# Mutating a minibinder against holo-[acyl-carrier-protein] synthase

The target was bacterial holo-[acyl-carrier-protein] synthase.

Target sequence: MIGIGVDIVSIARMKETINRSGDIFLKRVFTEKEIENSLDHYNRDVYYSEIFAGKEAVFKSFCVKGDHRIEWQDIEILHGECGAPAVALKRYLRQLFDEKNGRKILLSLSWEPDTVIAFAALI

Starting binder: DDERRARIFARHARVLSRIMRRNGLSTEEAAALFEAGLERGDDDGVRDAARSYLAELERDGRPEDAAIIRRVLERHQ

Predicted starting complex, target first:
């Protein structure tokens, strides 16, 4: 058992960020697959809020010391056939997962009016 | 703000508990996750998650398991 992370995101603030920064923000934070998958979601602001909160929660679950910044593109969150979120790790976080003998990342994404909550457990 | 946060966690607590149980986590394993997160000390989100997990155990009539989570919360108050 390695750690747990929690993050809460305002959907209204996500909408404002996307409106202000557009593709620059989206391409910096989200992978191409995540952006492609947004086209199938009925509400893009909810979708991007969930993925962003999920990336933050996953990063926190590693309990990294110091001032390591999250590399947003190194955490990819996709949905399987059953709609459950699945986490793919790249580069530094993949390596750290293996060094910590990680078995799995459990991820829960939930939303309600104006708010998204993400739980991530690194087991 | 604290009341809003508590309502959010209460509404979503069952999802966290269900995911941990479906993945075969014992209460001791869940307690270890909460303890590691609380030692990190970055915000109260982990504390609220642990409190919600505890409430689910009490609701399910699992007092011995609930005591395990309660002790983690007491150590990190």
């Amino acid at each position: 058992m390695i750690g747990i992370g929690v993050d809460i995101v305002s959907i209204a603030r996500m909408k404002e960020t996307i409106n202000r920064s557009g593709d620059i923000f989206l391409k910096r934070v989200f992978t191409e697959k995540e952006i492609e998958n947004s086209l199938d979601h009925y509400n893009r602001d909810v979708y991007y809020s969930e993925i962003f909160a999920g990336k933050e929660a996953v990063f926190k679950s590693f309990c990294v010391k110091g001032d390591h910044r999250i590399e947003w593109q190194d955490i990819e969150i996709l949905h399987g056939e059953c709609g459950a979120p699945a986490v793919a790790l790249k580069r530094y976080l993949r390596q750290l997962f293996d060094e910590k003998n990680g078995r799995k990342i459990l991820l829960s994404l939930s939303w309600e009016p104006d708010t998204v909550i993400a739980f991530a457990a690194l087991i | 703000d604290d009341e809003r946060r508590a309502r959010i966690f209460a509404r979503h607590a069952r999802v966290l508990s269900r995911i941990m149980r479906r993945n075969g986590l014992s209460t001791e394993e869940a307690a270890a996750l909460f303890e590691a997160g609380l030692e990190r000390g970055d915000d109260d989100g982990v504390r609220d998650a642990a409190r919600s997990y505890l409430a689910e155990l009490e609701r399910d009539g699992r007092p011995e398991d609930a005591a395990i989570i309660r002790r983690v919360l007491e150590r990190h108050q």

All structures and changes in binding described here came from prediction, not from measurement.

## Round 1: R5H + L25I + L33F

R5H + L25I + L33F was strongly disfavored by the calculation, so the starting design remained the reference. Binder R5 had only grazed target I8, while loop residue L25 lay against target M1 and I123, and L33 in helix 2 covered target M1, G3 and I123. The mutant could not be placed reliably. Phenylalanine may have been too bulky at position 33, but no single mutation could be blamed.

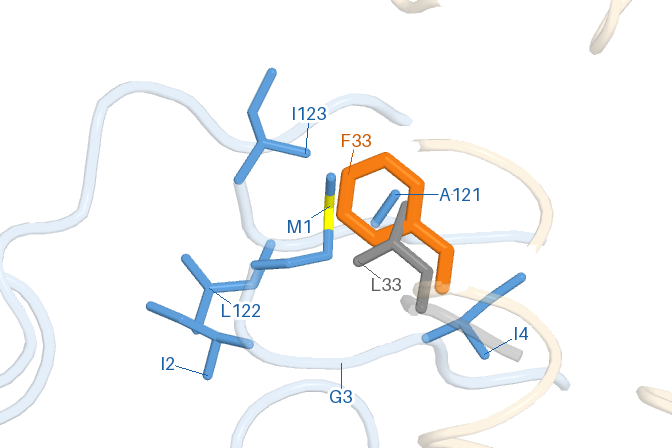
L33F near target M1, I2, G3, I4, A121, L122 and I123, with the old side chain gray, the new one orange and target residues blue. In every panel, a dashed line is a polar contact in that particular model; the description keeps to bonds found in a majority of the models.

## Round 2: I19Y + N23I

With I19Y + N23I, computed binding dropped sharply. In the reference, I19 in helix 1 rested on target L106 and S108, and binder N23 touched L106 while hydrogen bonding to target K104. Isoleucine cannot make that side-chain bond, and tyrosine needs extra room. Either could have mattered, but there was no trustworthy complex to inspect.

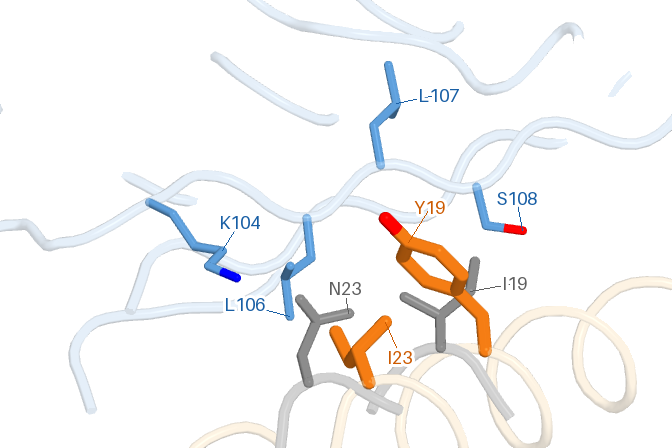
I19Y + N23I beside target K104, L106, L107 and S108.

## Round 3: H12L + N23L + G45V

The H12L + N23L + G45V variant was predicted to bind far more weakly. Binder H12 and N23 had hydrogen bonded to target S110 and K104, respectively, and G45 in helix 3 had just brushed target V6. No convincing binding mode emerged. Stripping two polar anchors from helix 1 was a plausible cause, although the valine may have contributed.

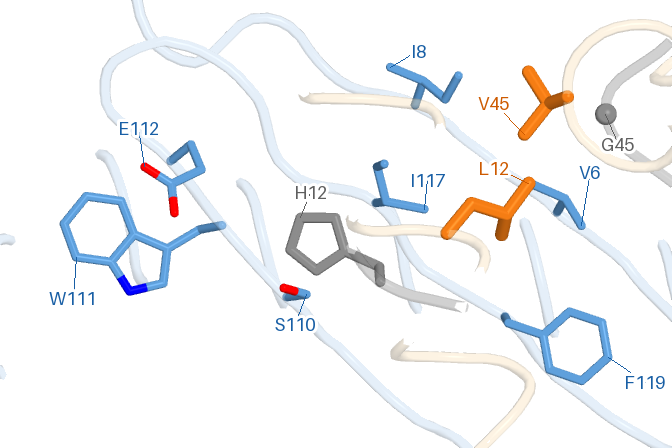
H12L and G45V with target V6, I8, S110, W111, E112, I117 and F119.

## Round 4: H12R + G45L

H12R + G45L made the modelled interaction much weaker. Binder H12 had fitted against target S110 and I117, and binder G45 had sat near target V6. Both replacements were larger, so crowding was possible, but the mutant's placement was too uncertain to show it.

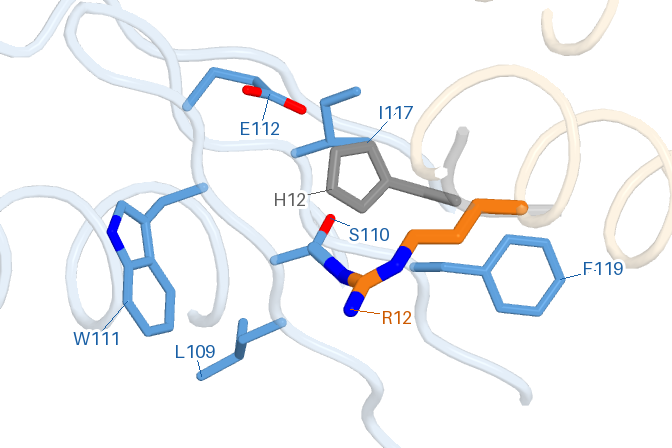
H12R among target L109, S110, W111, E112, I117 and F119.

## Round 5: L16H + E29Q

L16H + E29Q was predicted to be very harmful. Binder L16 in helix 1 had leaned on target F119, and E29 in helix 2 on target M1. The variant had no dependable docked structure. Since glutamine roughly preserves glutamate's shape, a polar histidine at a hydrophobic contact seemed the likelier problem, though the pair did not prove it.

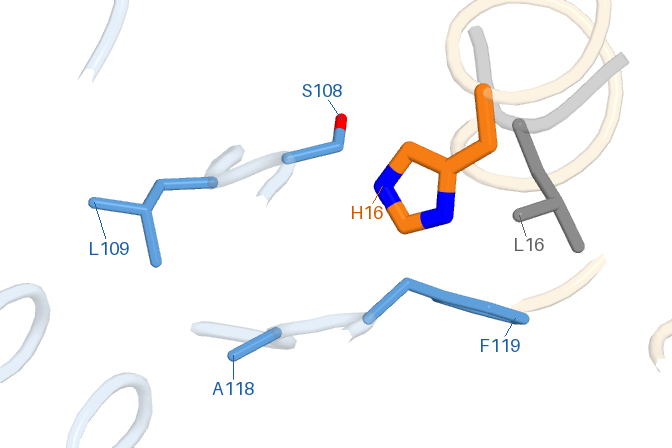
L16H next to target S108, L109, A118 and F119.

## Round 6: H12L

Computed binding went down with H12L alone. The leucine still reached target I117 but lost histidine's hydrogen bond and packing with target S110, and binder F9 came off target F119. This suggested that hydrophobic bulk at position 12 could not substitute for a polar partner to the serine hydroxyl.

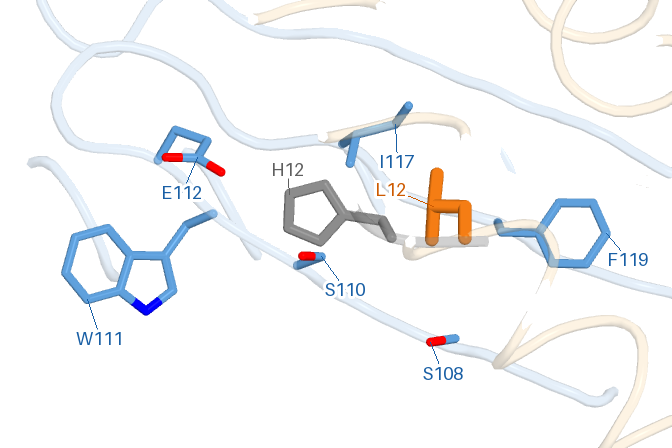
H12L with target S108, S110, W111, E112, I117 and F119.

## Round 7: N23Y

N23Y was disfavored by the calculation. Tyrosine stayed against target L106 but gave up the hydrogen bond to target K104. Contacts also changed along helix 1: binder R11 picked up target T115 and I117, and binder V15 met target S108, while binder R4 and I8 left T115 and binder F9 left target V6. The compact amide apparently suited this site better than a large ring.

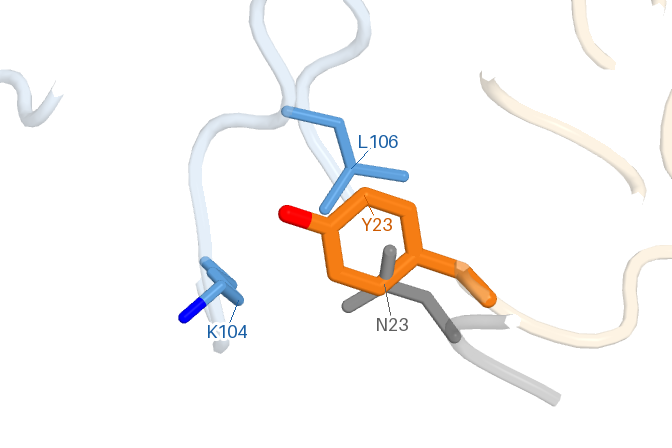
N23Y beside target K104 and L106.

## Round 8: L25I + L33W + R40Y

The modelled interaction became far weaker with L25I + L33W + R40Y. Binder L25 and L33 had shared target M1 and I123, while R40 in helix 2 had hydrogen bonded to the backbone of target I4 and K60 and lain against K60 and C63. The new contacts could not be assigned with confidence. As in round 1, L25I came with an aromatic at position 33, hinting that this patch tolerated reshaping poorly, though R40Y confounded the comparison.

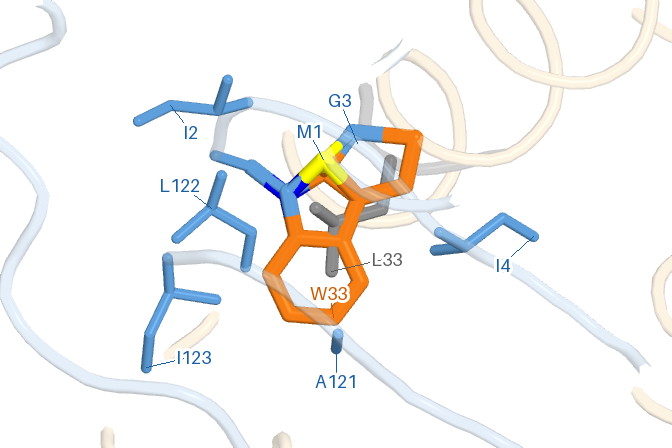
L33W near target M1, I2, G3, I4, A121, L122 and I123.

## Round 9: G45N

The G45N variant was predicted to bind more tightly and became the reference. Where glycine had hardly reached target V6, asparagine packed against it and hydrogen bonded to its backbone. A short amide is well suited to an available backbone group on a strand, which probably explained the gain. Elsewhere, binder R4 formed a salt bridge with target D114, binder D43 lost its bridge to target K60, and binder F9 lost contact with target F119.

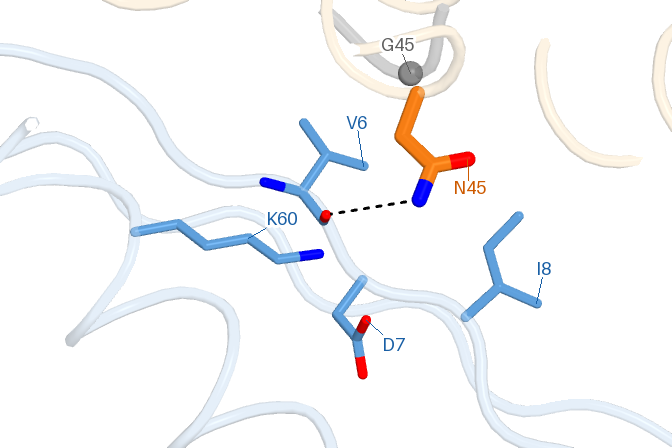
G45N with target V6, D7, I8 and K60.

## Round 10: V15T + L16F

V15T + L16F raised computed binding, and both mutations were carried forward. Binder L16 had contacted only target F119, whereas F16 spread across target I4, L106, L107, S108, F119, A120 and A121. Binder F9 and A13 also gained contact with F119, although the salt bridge from binder R4 and some packing by binder I8 and I19 disappeared.

Binder V15 had skimmed target S108 and S110, and T15 made no lasting contact. The ring filling a largely hydrophobic patch of sheet was therefore the likelier explanation, but neither mutation was tested alone.

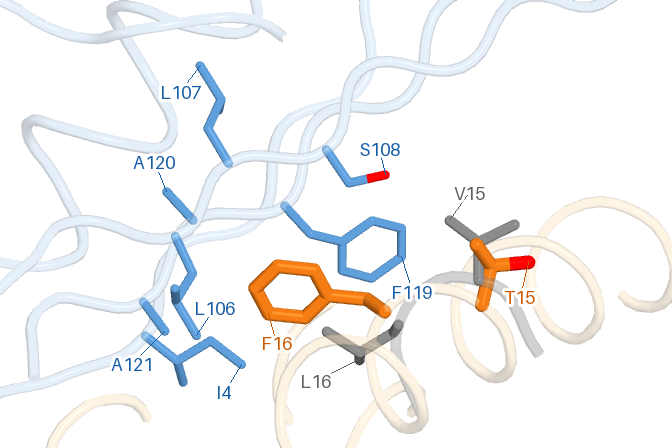
V15T + L16F with target I4, L106, L107, S108, F119, A120 and A121.

## Round 11: H12R + D44P + N45H

H12R + D44P + N45H was predicted to be harmful and was not kept. In the reference, binder H12 hydrogen bonded to target S110 and E112; arginine made neither bond and merely lay against target F119. In helix 3, H45 touched target V6 and I8 as N45 had, and position 44 had no stable contact before or after.

The binder shifted, gaining salt bridges from its R4 and R7 to target D114 and E112, while its F9 left target V6 and I8. Losing the S110 bond echoed round 6, though the other two mutations could also have contributed.

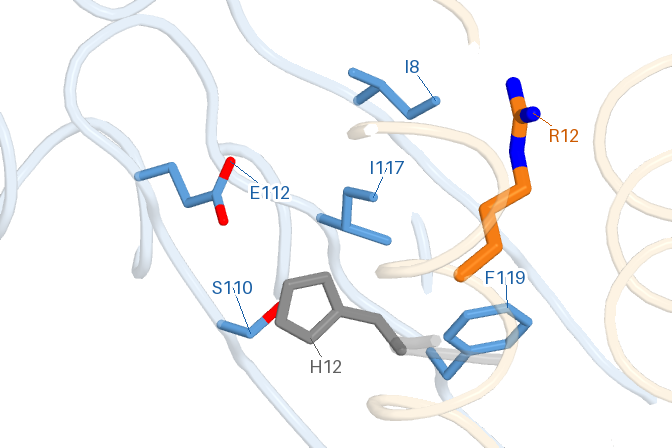
H12R among target I8, S110, E112, I117 and F119.

## Round 12: I8W + H12Q + R40N

The calculation favored I8W + H12Q + R40N, which became the new reference. Binder I8 in helix 1 had touched only target E112, but tryptophan covered target S110, W111, E112, T115, V116 and I117. Binder Q12 lost the bond to E112 yet preserved the one to S110, and packed on S110, I117 and F119.

Binder N40 retained only the contact with target C63, giving up arginine's backbone bonds, and binder R11 lost its salt bridge to E112. The broad indole surface may have outweighed these and other losses, but the individual contributions were not separated.

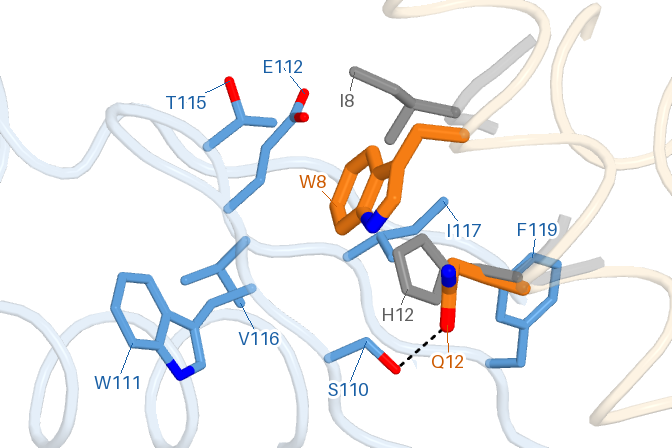
I8W and H12Q with target S110, W111, E112, T115, V116, I117 and F119.

## Round 13: G37S

G37S left computed binding essentially unchanged and was not adopted. The glycine in helix 2 had made only glancing contact with target I4 and C63, whereas serine packed on I4 and hydrogen bonded to its backbone. The contacts did not explain why this brought no benefit.

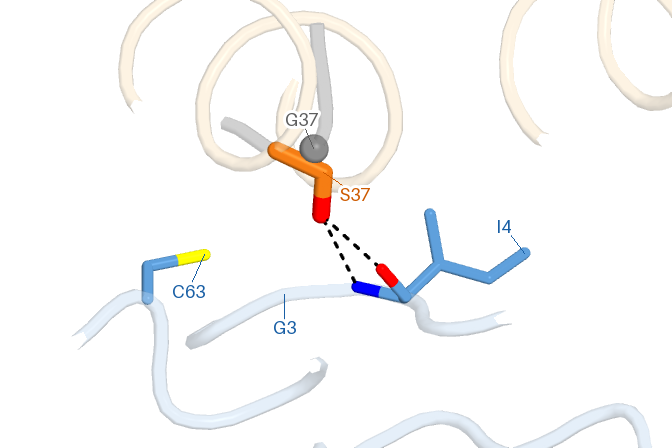
G37S beside target G3, I4 and C63.

## Round 14: F16T + E39F

With F16T + E39F, the binder was predicted to bind much more weakly. No reliable complex was obtained. Threonine is too small to span the target surface that binder F16 had covered, including I4, L106 and F119, whereas E39 in helix 2 had no persistent target contact to lose. Removal of the ring at position 16 was thus the more probable cause.

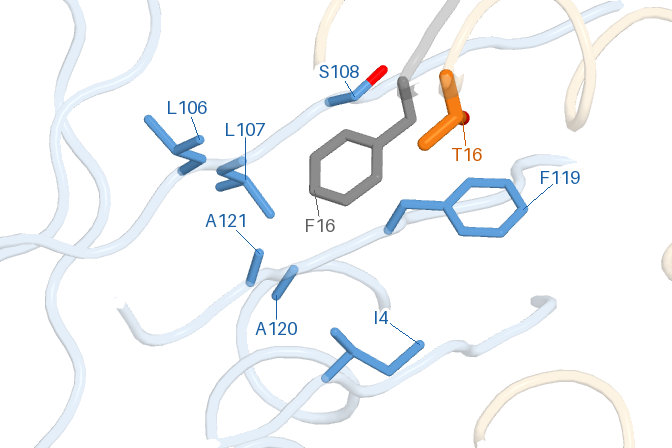
F16T with target I4, L106, L107, S108, F119, A120 and A121.

## Round 15: D42G

D42G was predicted to be harmless but no help, and the reference kept its aspartate. Neither residue at this binder loop position engaged the target consistently, which fitted the neutral result.

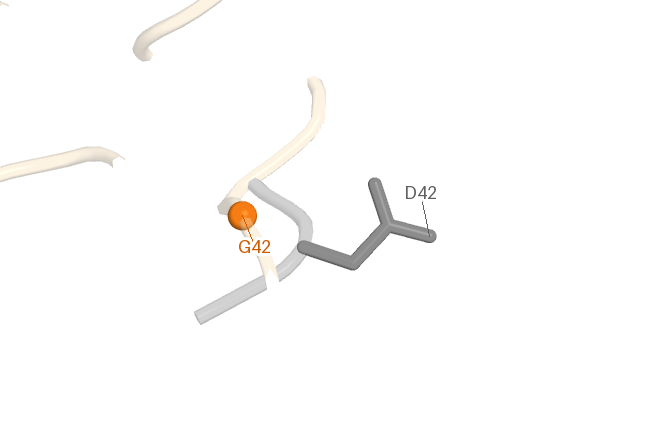
D42G, with no target residue near enough to be drawn.

## Round 16: E29R

E29R weakened the modelled interaction and was discarded. Binder E29 had rested on target M1, but arginine found no steady partner. Binder L25 also lost M1, and binder W8 lost target V116. Glutamate may have helped seat helix 2 and the adjoining loop at the target's N-terminus, whether through shape or charge.

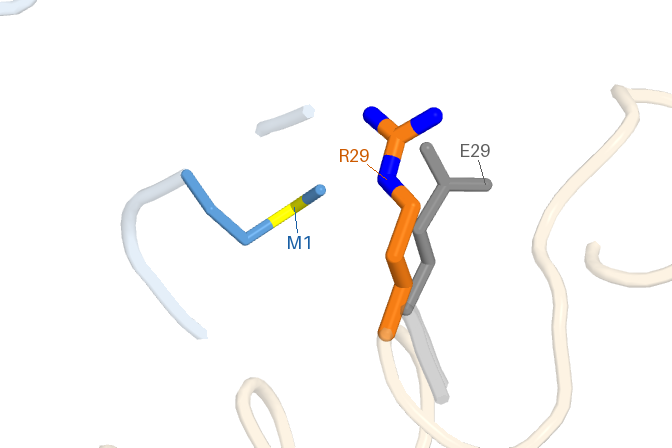
E29R near target M1.

## The resulting design and what the target wants

The best design was the reference from round 12, carrying I8W + H12Q + V15T + L16F + R40N + G45N. It was predicted to bind far more tightly than the start, with a confidently modelled interface.

Final binder: DDERRARWFARQARTFSRIMRRNGLSTEEAAALFEAGLENGDDDNVRDAARSYLAELERDGRPEDAAIIRRVLERHQ

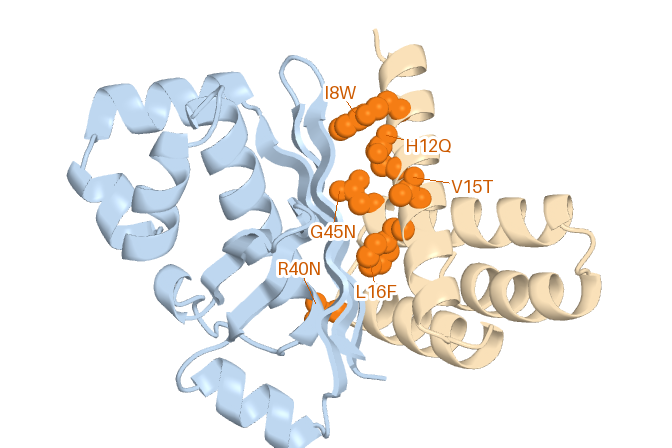
The whole final complex, with the target pale blue, the binder pale orange and side chains that differ from the start as orange spheres.

The predictions favored a binder whose helix 1 laid aromatic side chains across the target's strands: W8 over target S110 to E112 and T115 to I117, F9 on target I8, I117 and F119, and F16 among target I4, L106 and F119. Beside these, they favored amides, with Q12 bonding to target S110, N23 bonding to target K104, and N45 resting on target V6. Binder L25, E29, L33 and F34 together covered the patch around target M1, I4 and I123. Of the retained mutations, only G45N was tested alone.

The calculation disfavored leucine at binder position 12, tyrosine at 23 and arginine at 29. It also disfavored combinations containing arginine at 12, histidine or threonine at 16, or an aromatic at 33 together with L25I. Overall, the predictions favored covering the hydrophobic sheet broadly while preserving the hydrogen bonds to target S110 and K104 and the fit around target M1.